The target is the small ribosomal subunit protein eS6 from a Candidatus Diapherotrites archaeon.

Target sequence: MNIIVSDPKTRKAHVKAVDTMPYQGMKLGQEVDLSEIGLDGYKGIITGGSDKTGTPMRVNFPGTGRKKLLIYPGVGFRDGEKGERKKRPLRGNVIANDIHQLNIKVTHAGSKSLDELLPAQPKEKKESKK

Starting nanobody, numbered sequentially along the chain: QVQLVESGGGLVRTGGSLRLSCAASGSLSSKYNTKWYRQAPGLQREWIATIYSSGTTYYASSVEGRFTGSRENEETVYLYLNNLEPEDTAVYYCEVRLTSTGEGYWGQGTQVTVSS

The two are predicted to dock like this:
Amino acid sequence: MNIIVSDPKTRKAHVKAVDTMPYQGMKLGQEVDLSEIGLDGYKGIITGGSDKTGTPMRVNFPGTGRKKLLIYPGVGFRDGEKGERKKRPLRGNVIANDIHQLNIKVTHAGSKSLDELLPAQPKEKKESKK
Amino acid sequence: QVQLVESGGGLVRTGGSLRLSCAASGSLSSKYNTKWYRQAPGLQREWIATIYSSGTTYYASSVEGRFTGSRENEETVYLYLNNLEPEDTAVYYCEVRLTSTGEGYWGQGTQVTVSS
């Protein structure tokens, strides 16, 4: 399970691996204390996430359930034309134990940099340009 | 090592109250956040409350208004269970997460039984 921490000032993303999903009971769009993932002094907004099946969470879908909703192109429906609607599986906006990825955007930085607190890890699978 | 001891569980009648405690001990010098969960027989573990080191609290909708978390000191957090119903019968667990690392530690659990 991963927490993706994005820092708009540096335009970098950092990954924190967790064994238990944090912020259970909280919602997309909520500002949270990042001390729960070891980033003391930081705050951020939960911007998105996905469940264990890869189904994306949607901010305007209350609860923890998964349903197929008729939606315009956007979260969960990226390959549609403007004005097109399709039923797509979406997951509700409340974080529970079935969530396997969260995206958090930093809103308040602490004293230590994210490069120091969450050092980059090697991940060069799948792509070779040389 | 960090050691956690939950206590305060027991048998209580419907409408009754209990105070659970989560005591962290060991060579902890860091602040920590405390989370409460419960697990009824045959069900998945359910998050019920979070008490941050700052004192800020959050509750699951199933317990909001009936349960109150508070930090007594740097080592002890309480969870006050009020207006208990038979559906609140479960083993209650605390998890402590260090604010500096995000490392979590679990207690053994304390049984709460609510009779009708």

All structures and binding effects described here are computed, not measured.

The first round makes L98F/S100G in CDR3 of the starting nanobody, where L98 grazes the target's S35 and G38, and S100 grazes G38. When the pair is applied, predicted contact with the target weakens, and the template is kept. The variant cannot be placed reliably. Added bulk or a looser backbone could unsettle the loop, but the two effects cannot be separated.

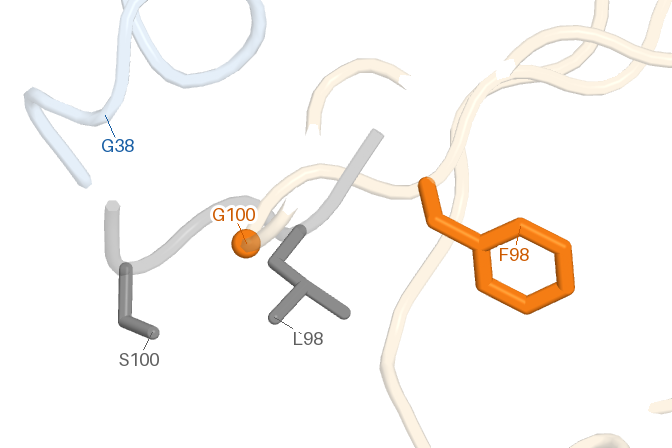
L98F/S100G near target G38, with old side chains in gray, new ones in orange and target residues in blue. Each close-up shows one of several predicted models, with close polar atoms joined by dashes; the description keeps to bonds found in a majority of the models.

Next comes T50N/T99Y. T50 in CDR2 has no stable contact, while T99 in CDR3 rests against target S35 and hydrogen-bonds to D40. Predicted binding after these mutations is much weaker, and both are dropped. No dependable pose emerges. Losing the bond to D40 may matter on this template, though that is uncertain.

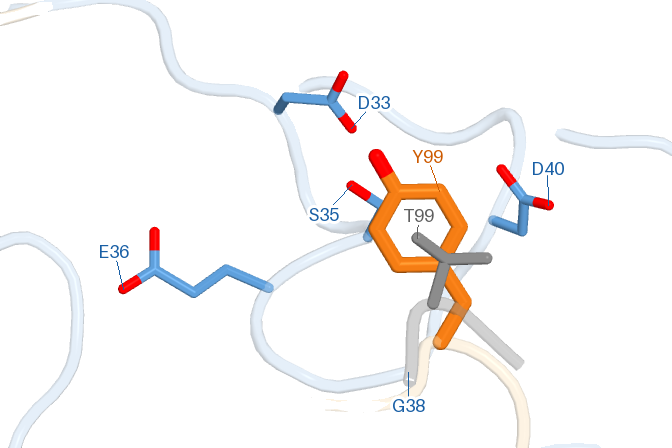
T99Y overlaid on the template's pose, with target D33, S35, E36 and D40.

N33D/T99D changes the same threonine along with N33 in CDR1, which hydrogen-bonds to target S35. This form of the binder is expected to grip the target far less tightly and is discarded. Its position is unresolved, plausibly because the new carboxylates face a surface already made negative by the target's D33, E36 and D40.

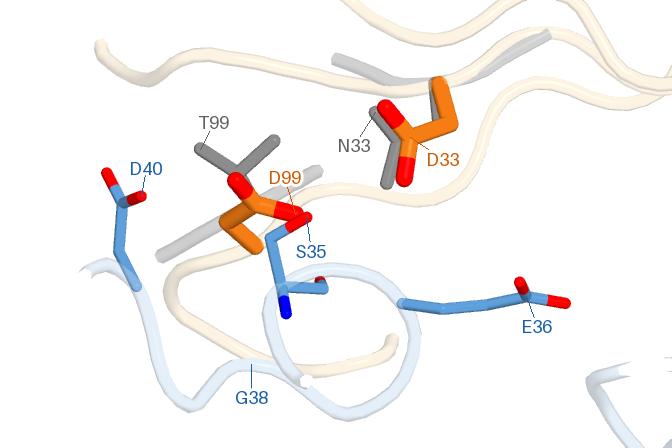
N33D/T99D overlaid on the template's pose, with target S35, E36 and D40.

Y52R replaces a CDR2 tyrosine that lies against target M26, D33 and E36 and hydrogen-bonds to E36. Per the model, it probably enhances recognition of the target greatly, and the variant becomes the template. R52 keeps the M26 contact and forms a salt bridge with E36, so a positive charge appears to suit this acidic patch.

The pose also shifts. The binder's N33 moves its hydrogen bond from S35 to E36, and its K35 gives up a salt bridge with E36 for hydrogen bonds to Q24 and the M21 backbone. Framework residue W47 loses contact with target G25. Some of the benefit may come from this rearrangement.

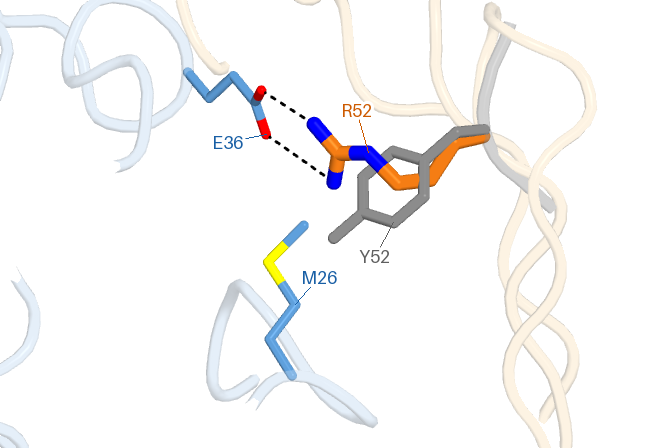
Y52R beside target M26 and E36, with the two binders overlaid.

R52V/L98F exchanges that arginine, with its M26 contact and E36 salt bridge, and the CDR3 leucine that now brushes E36. With these mutations, predicted contact with the target weakens sharply, so the template stands. The binder adopts another pose, in which V52 lies against target D33, S35 and E36 and F98 has no lasting contact. Valine cannot pair with a carboxylate, a likely cost, although L98F may contribute.

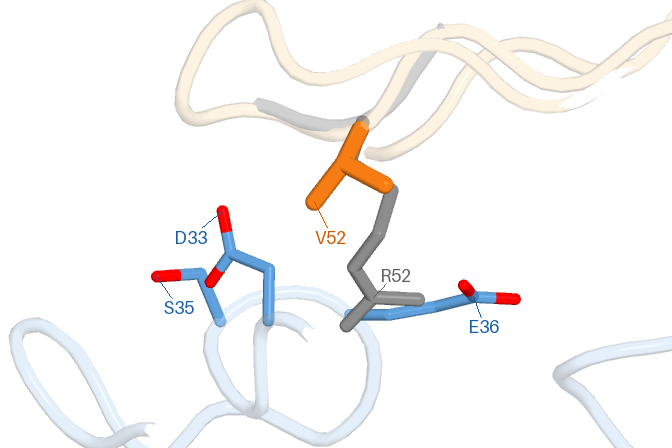
R52V beside target D33, S35 and E36, with the two binders overlaid.

In N33R/T99Y, the outgoing N33 hydrogen-bonds to target E36, and T99 uses its backbone to bond with S35 and the E36 backbone. Computed binding is much weaker afterwards, and neither mutation is kept. The model finds no convincing placement. An acidic partner does not guarantee that arginine fits, and at position 33 it may be too long or too close to R52.

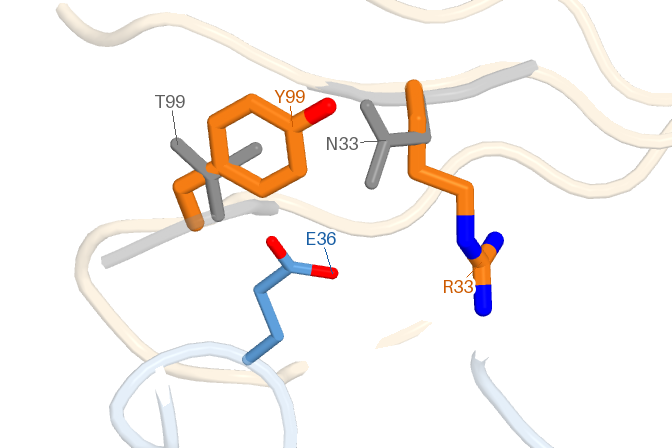
N33R/T99Y overlaid on the template's pose, with target E36.

Y58H alters a CDR2 tyrosine that covers target G25 and M26. The Y58H form is predicted to hold the target less tightly and is set aside. Histidine still meets G25 but no longer M26. Since this is the only mutation, it suggests that the larger ring is useful for reaching the methionine's nonpolar side chain.

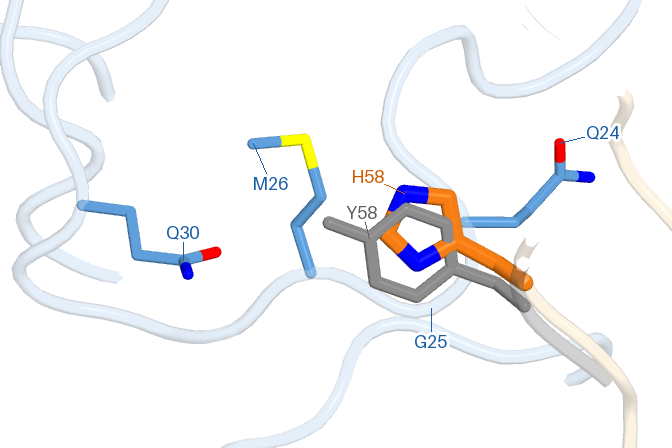
Y58H with target Q24, G25, M26 and Q30.

Y58V/T101G changes that tyrosine again, together with T101 in CDR3, whose backbone bonds to the backbone of target G38. According to the model, the pair probably impairs recognition severely, leaving the template unchanged. No reliable complex results. Valine is hydrophobic but may be too short to span G25 and M26, and glycine could loosen CDR3.

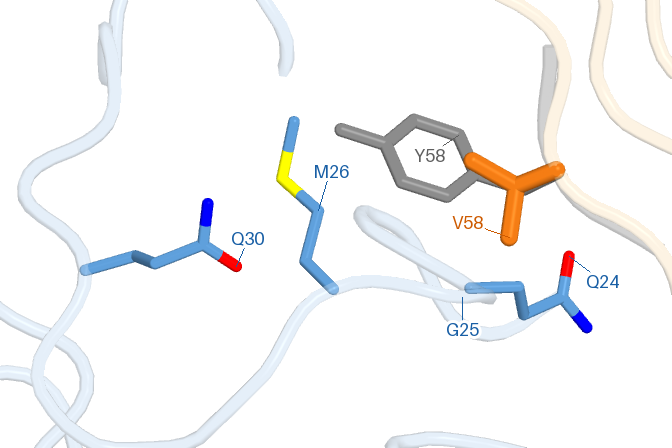
Y58V overlaid on the template's pose, with target Q24, G25 and M26.

Y58R/R97L replaces the ring over G25 and M26 and a CDR3 arginine that forms a salt bridge with target D19 and a hydrogen bond with T20. When both are applied, contact with the target should weaken greatly, and they are not retained. The pose is uncertain. Leucine can make neither polar interaction, and arginine may be a poor substitute for the ring.

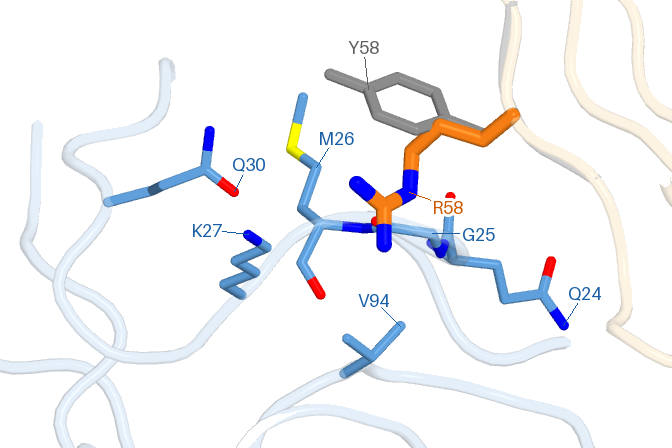
Y58R overlaid on the template's pose, with target G25, M26 and K27.

Y58V/T101Q revisits the tyrosine on target G25 and M26 and the threonine whose backbone meets G38. Modelled binding is far weaker, and the template stays. Again the binder has no well-defined position. Glycine and glutamine at position 101 fare alike, which casts suspicion on the shared Y58V without isolating it.

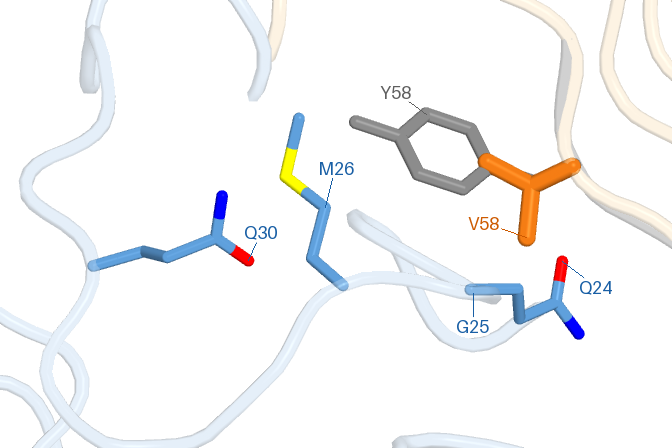
Y58V overlaid on the template's pose, with target G25, M26 and Q30.

Y58R/R97Y alters the same tyrosine and the arginine that engages target D19 and T20. This form is expected to grip much less tightly and is rejected. No trustworthy pose is found. Tyrosine at 97 can donate a hydrogen bond but cannot restore the salt bridge, and the ring at 58 is missing too, so either loss could be responsible.

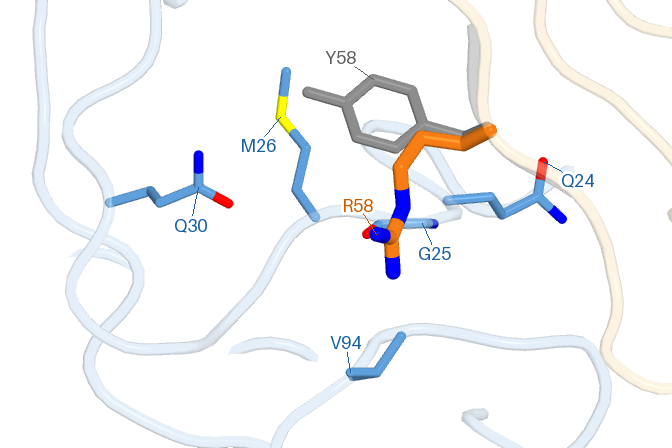
Y58R overlaid on the template's pose, with target Q24, G25, M26 and V94.

T50N/S100G addresses two marginal contacts, those of T50 with target Q24 and of S100 with S35 and D40. In the model, the pair probably improves recognition, and both mutations enter the template. N50 hydrogen-bonds to the Q24 backbone, and G100 forms a backbone-to-backbone bond with S35. Elsewhere, the binder's framework Y37 gains a hydrogen bond to Q24 and its E95 settles against T20, while T101 loses its bond to G38.

Asparagine's longer reach and glycine's backbone freedom may both help. Each mutation appeared earlier in a variant that fared worse, so the accompanying mutation or the pose established with R52 probably matters.

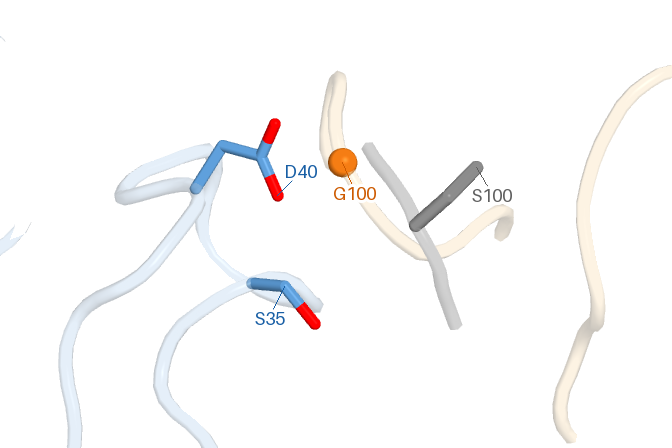
S100G with target S35 and D40.

N33G/Y58R removes the amide bonded to target E36 and the ring lying on G25 and M26. Once it is applied, contact with the target should be far weaker, so the template is retained. The variant has no clear docking position. Glycine has no side chain to offer E36, and the simultaneous change at 58 may compound that loss.

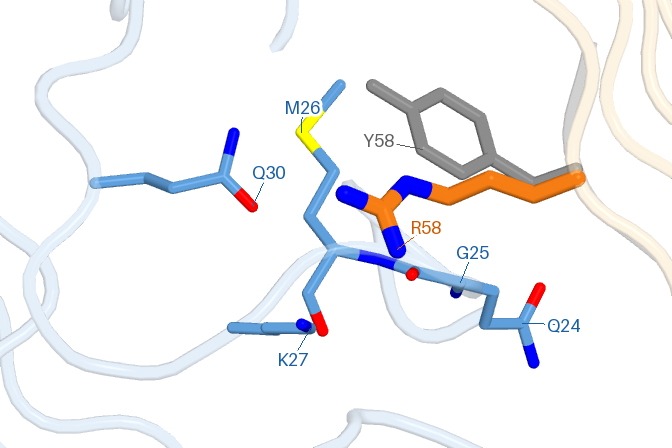
Y58R overlaid on the template's pose, with target Q24, G25, M26 and K27.

N50V/E95S changes the asparagine bonded to the target's Q24 backbone and a CDR3 glutamate that touches and hydrogen-bonds to T20, close to the like-charged D19. Predicted binding after the pair is much weaker, and it is not adopted. V50 only skims Q24, S95 makes no consistent contact, and R52 loses its contact with M26. The lost interactions seem to outweigh any relief of charge repulsion.

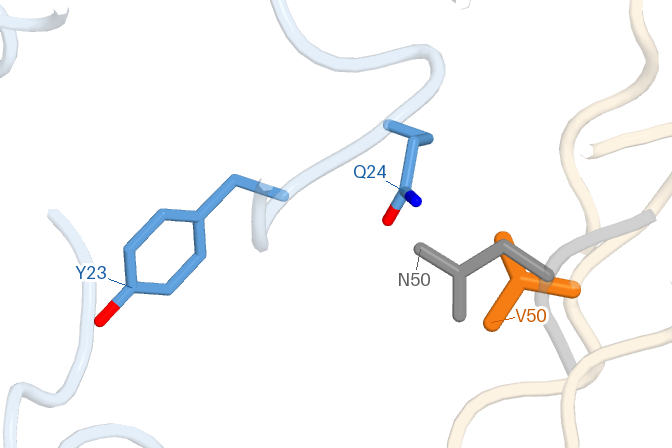
N50V with target Y23 and Q24.

G100V/T101L enlarges two CDR3 residues: G100, bonded through its backbone to target S35, and T101, which lightly meets S35 and G38. The resulting binder is predicted to grip far less tightly and goes no further. It cannot be positioned with confidence. Branched valine may disfavor the backbone shape that glycine allows, or the two larger side chains may crowd the target.

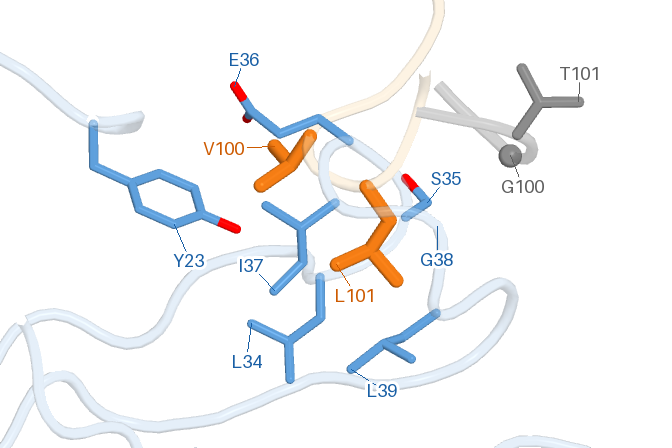
G100V/T101L overlaid on the template's pose, with target S35, E36 and G38.

T57V/T99Y pairs a CDR2 position lacking stable target contact with T99, which now only brushes target S35 and E36. Per the model, these mutations probably enhance recognition, and both are carried forward. Y99 lies against target D33 and S35, while V57 still makes no steady contact. The ring's broader surface is the likelier explanation, though an indirect effect of V57 remains possible. T99Y appeared in two much poorer variants, but with other partners and before the template had G100.

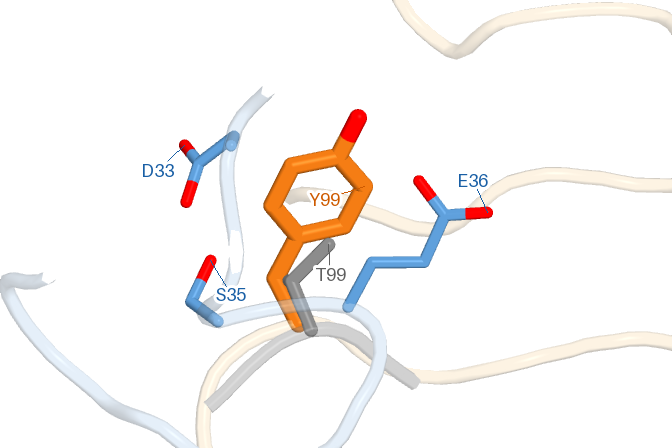
T99Y with target D33, S35 and E36.

R52V/Y58Q substitutes the arginine paired with target E36 and the tyrosine resting on G25 and M26. When it is applied, contact with the target should weaken markedly, and the template is unchanged. No credible pose remains. The variant lacks both the positive charge and the aromatic face, which earlier single mutations suggest are each valuable.

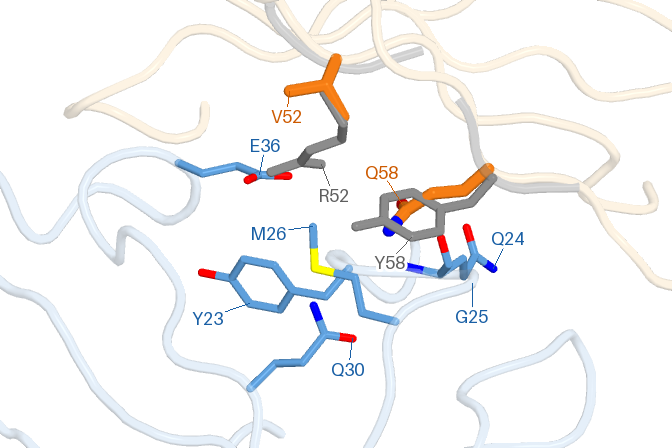
R52V/Y58Q overlaid on the template's pose, with target G25, M26 and E36.

N33R/Y58D replaces the hydrogen-bond partner of target E36 and the ring over G25 and M26. Computed binding is far weaker, and the pair is discarded. The binder's placement is again unresolved. A short, charged aspartate seems ill suited to covering methionine, and arginine at 33 may fit poorly, but their shares of the loss are unknown.

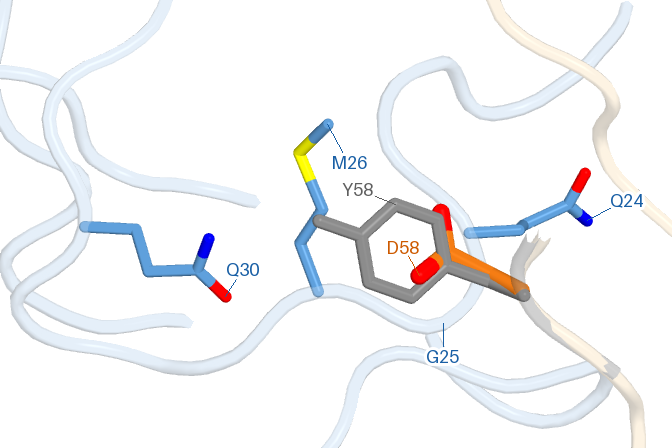
Y58D overlaid on the template's pose, with target Q24, G25 and M26.

The best design carries T50N/Y52R/T57V/T99Y/S100G. It is predicted to bind far better than the starting nanobody, with a confidently modelled interface.

Final sequence: QVQLVESGGGLVRTGGSLRLSCAASGSLSSKYNTKWYRQAPGLQREWIANIRSSGTVYYASSVEGRFTGSRENEETVYLYLNNLEPEDTAVYYCEVRLYGTGEGYWGQGTQVTVSS

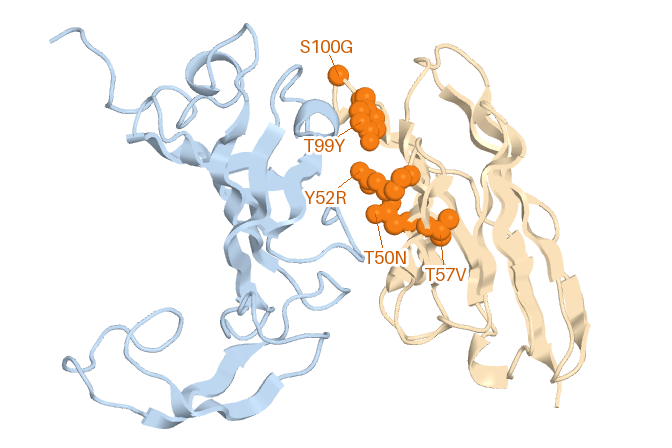
The whole final complex, with the target in pale blue, the binder in pale orange and side chains that differ from the start as orange spheres.

The predictions favor a binder that meets target E36 with an arginine at position 52 and a compact, neutral hydrogen-bond donor at 33, and that covers G25 and M26 with a tyrosine at 58. Positions 52 and 58 have the firmest evidence, since each was tested alone. In CDR3, they favor an aromatic ring at 99 against target D33 and S35, alongside a glycine at 100 whose backbone bonds to S35.

The rest of the modelled interface combines polar and aromatic side chains. The binder's K35, Y37 and N50 hydrogen-bond to target Q24, with K35 also reaching the M21 backbone. E95 and R97 bond to T20, against which Y37 and W106 rest. Framework W47 lies on Q24, G25 and A96 and bonds through its backbone to N97.

The predictions disfavor adding acidic residues opposite the target's acidic patch, giving up the charge at 52 or the tyrosine at 58, replacing the polar partners of Q24 and T20, and placing larger aliphatic side chains at 100 and 101. Most of these warnings rest on paired mutations, and the mixed results for T50N, T99Y and S100G suggest that a side chain's value depends on the residues and pose around it.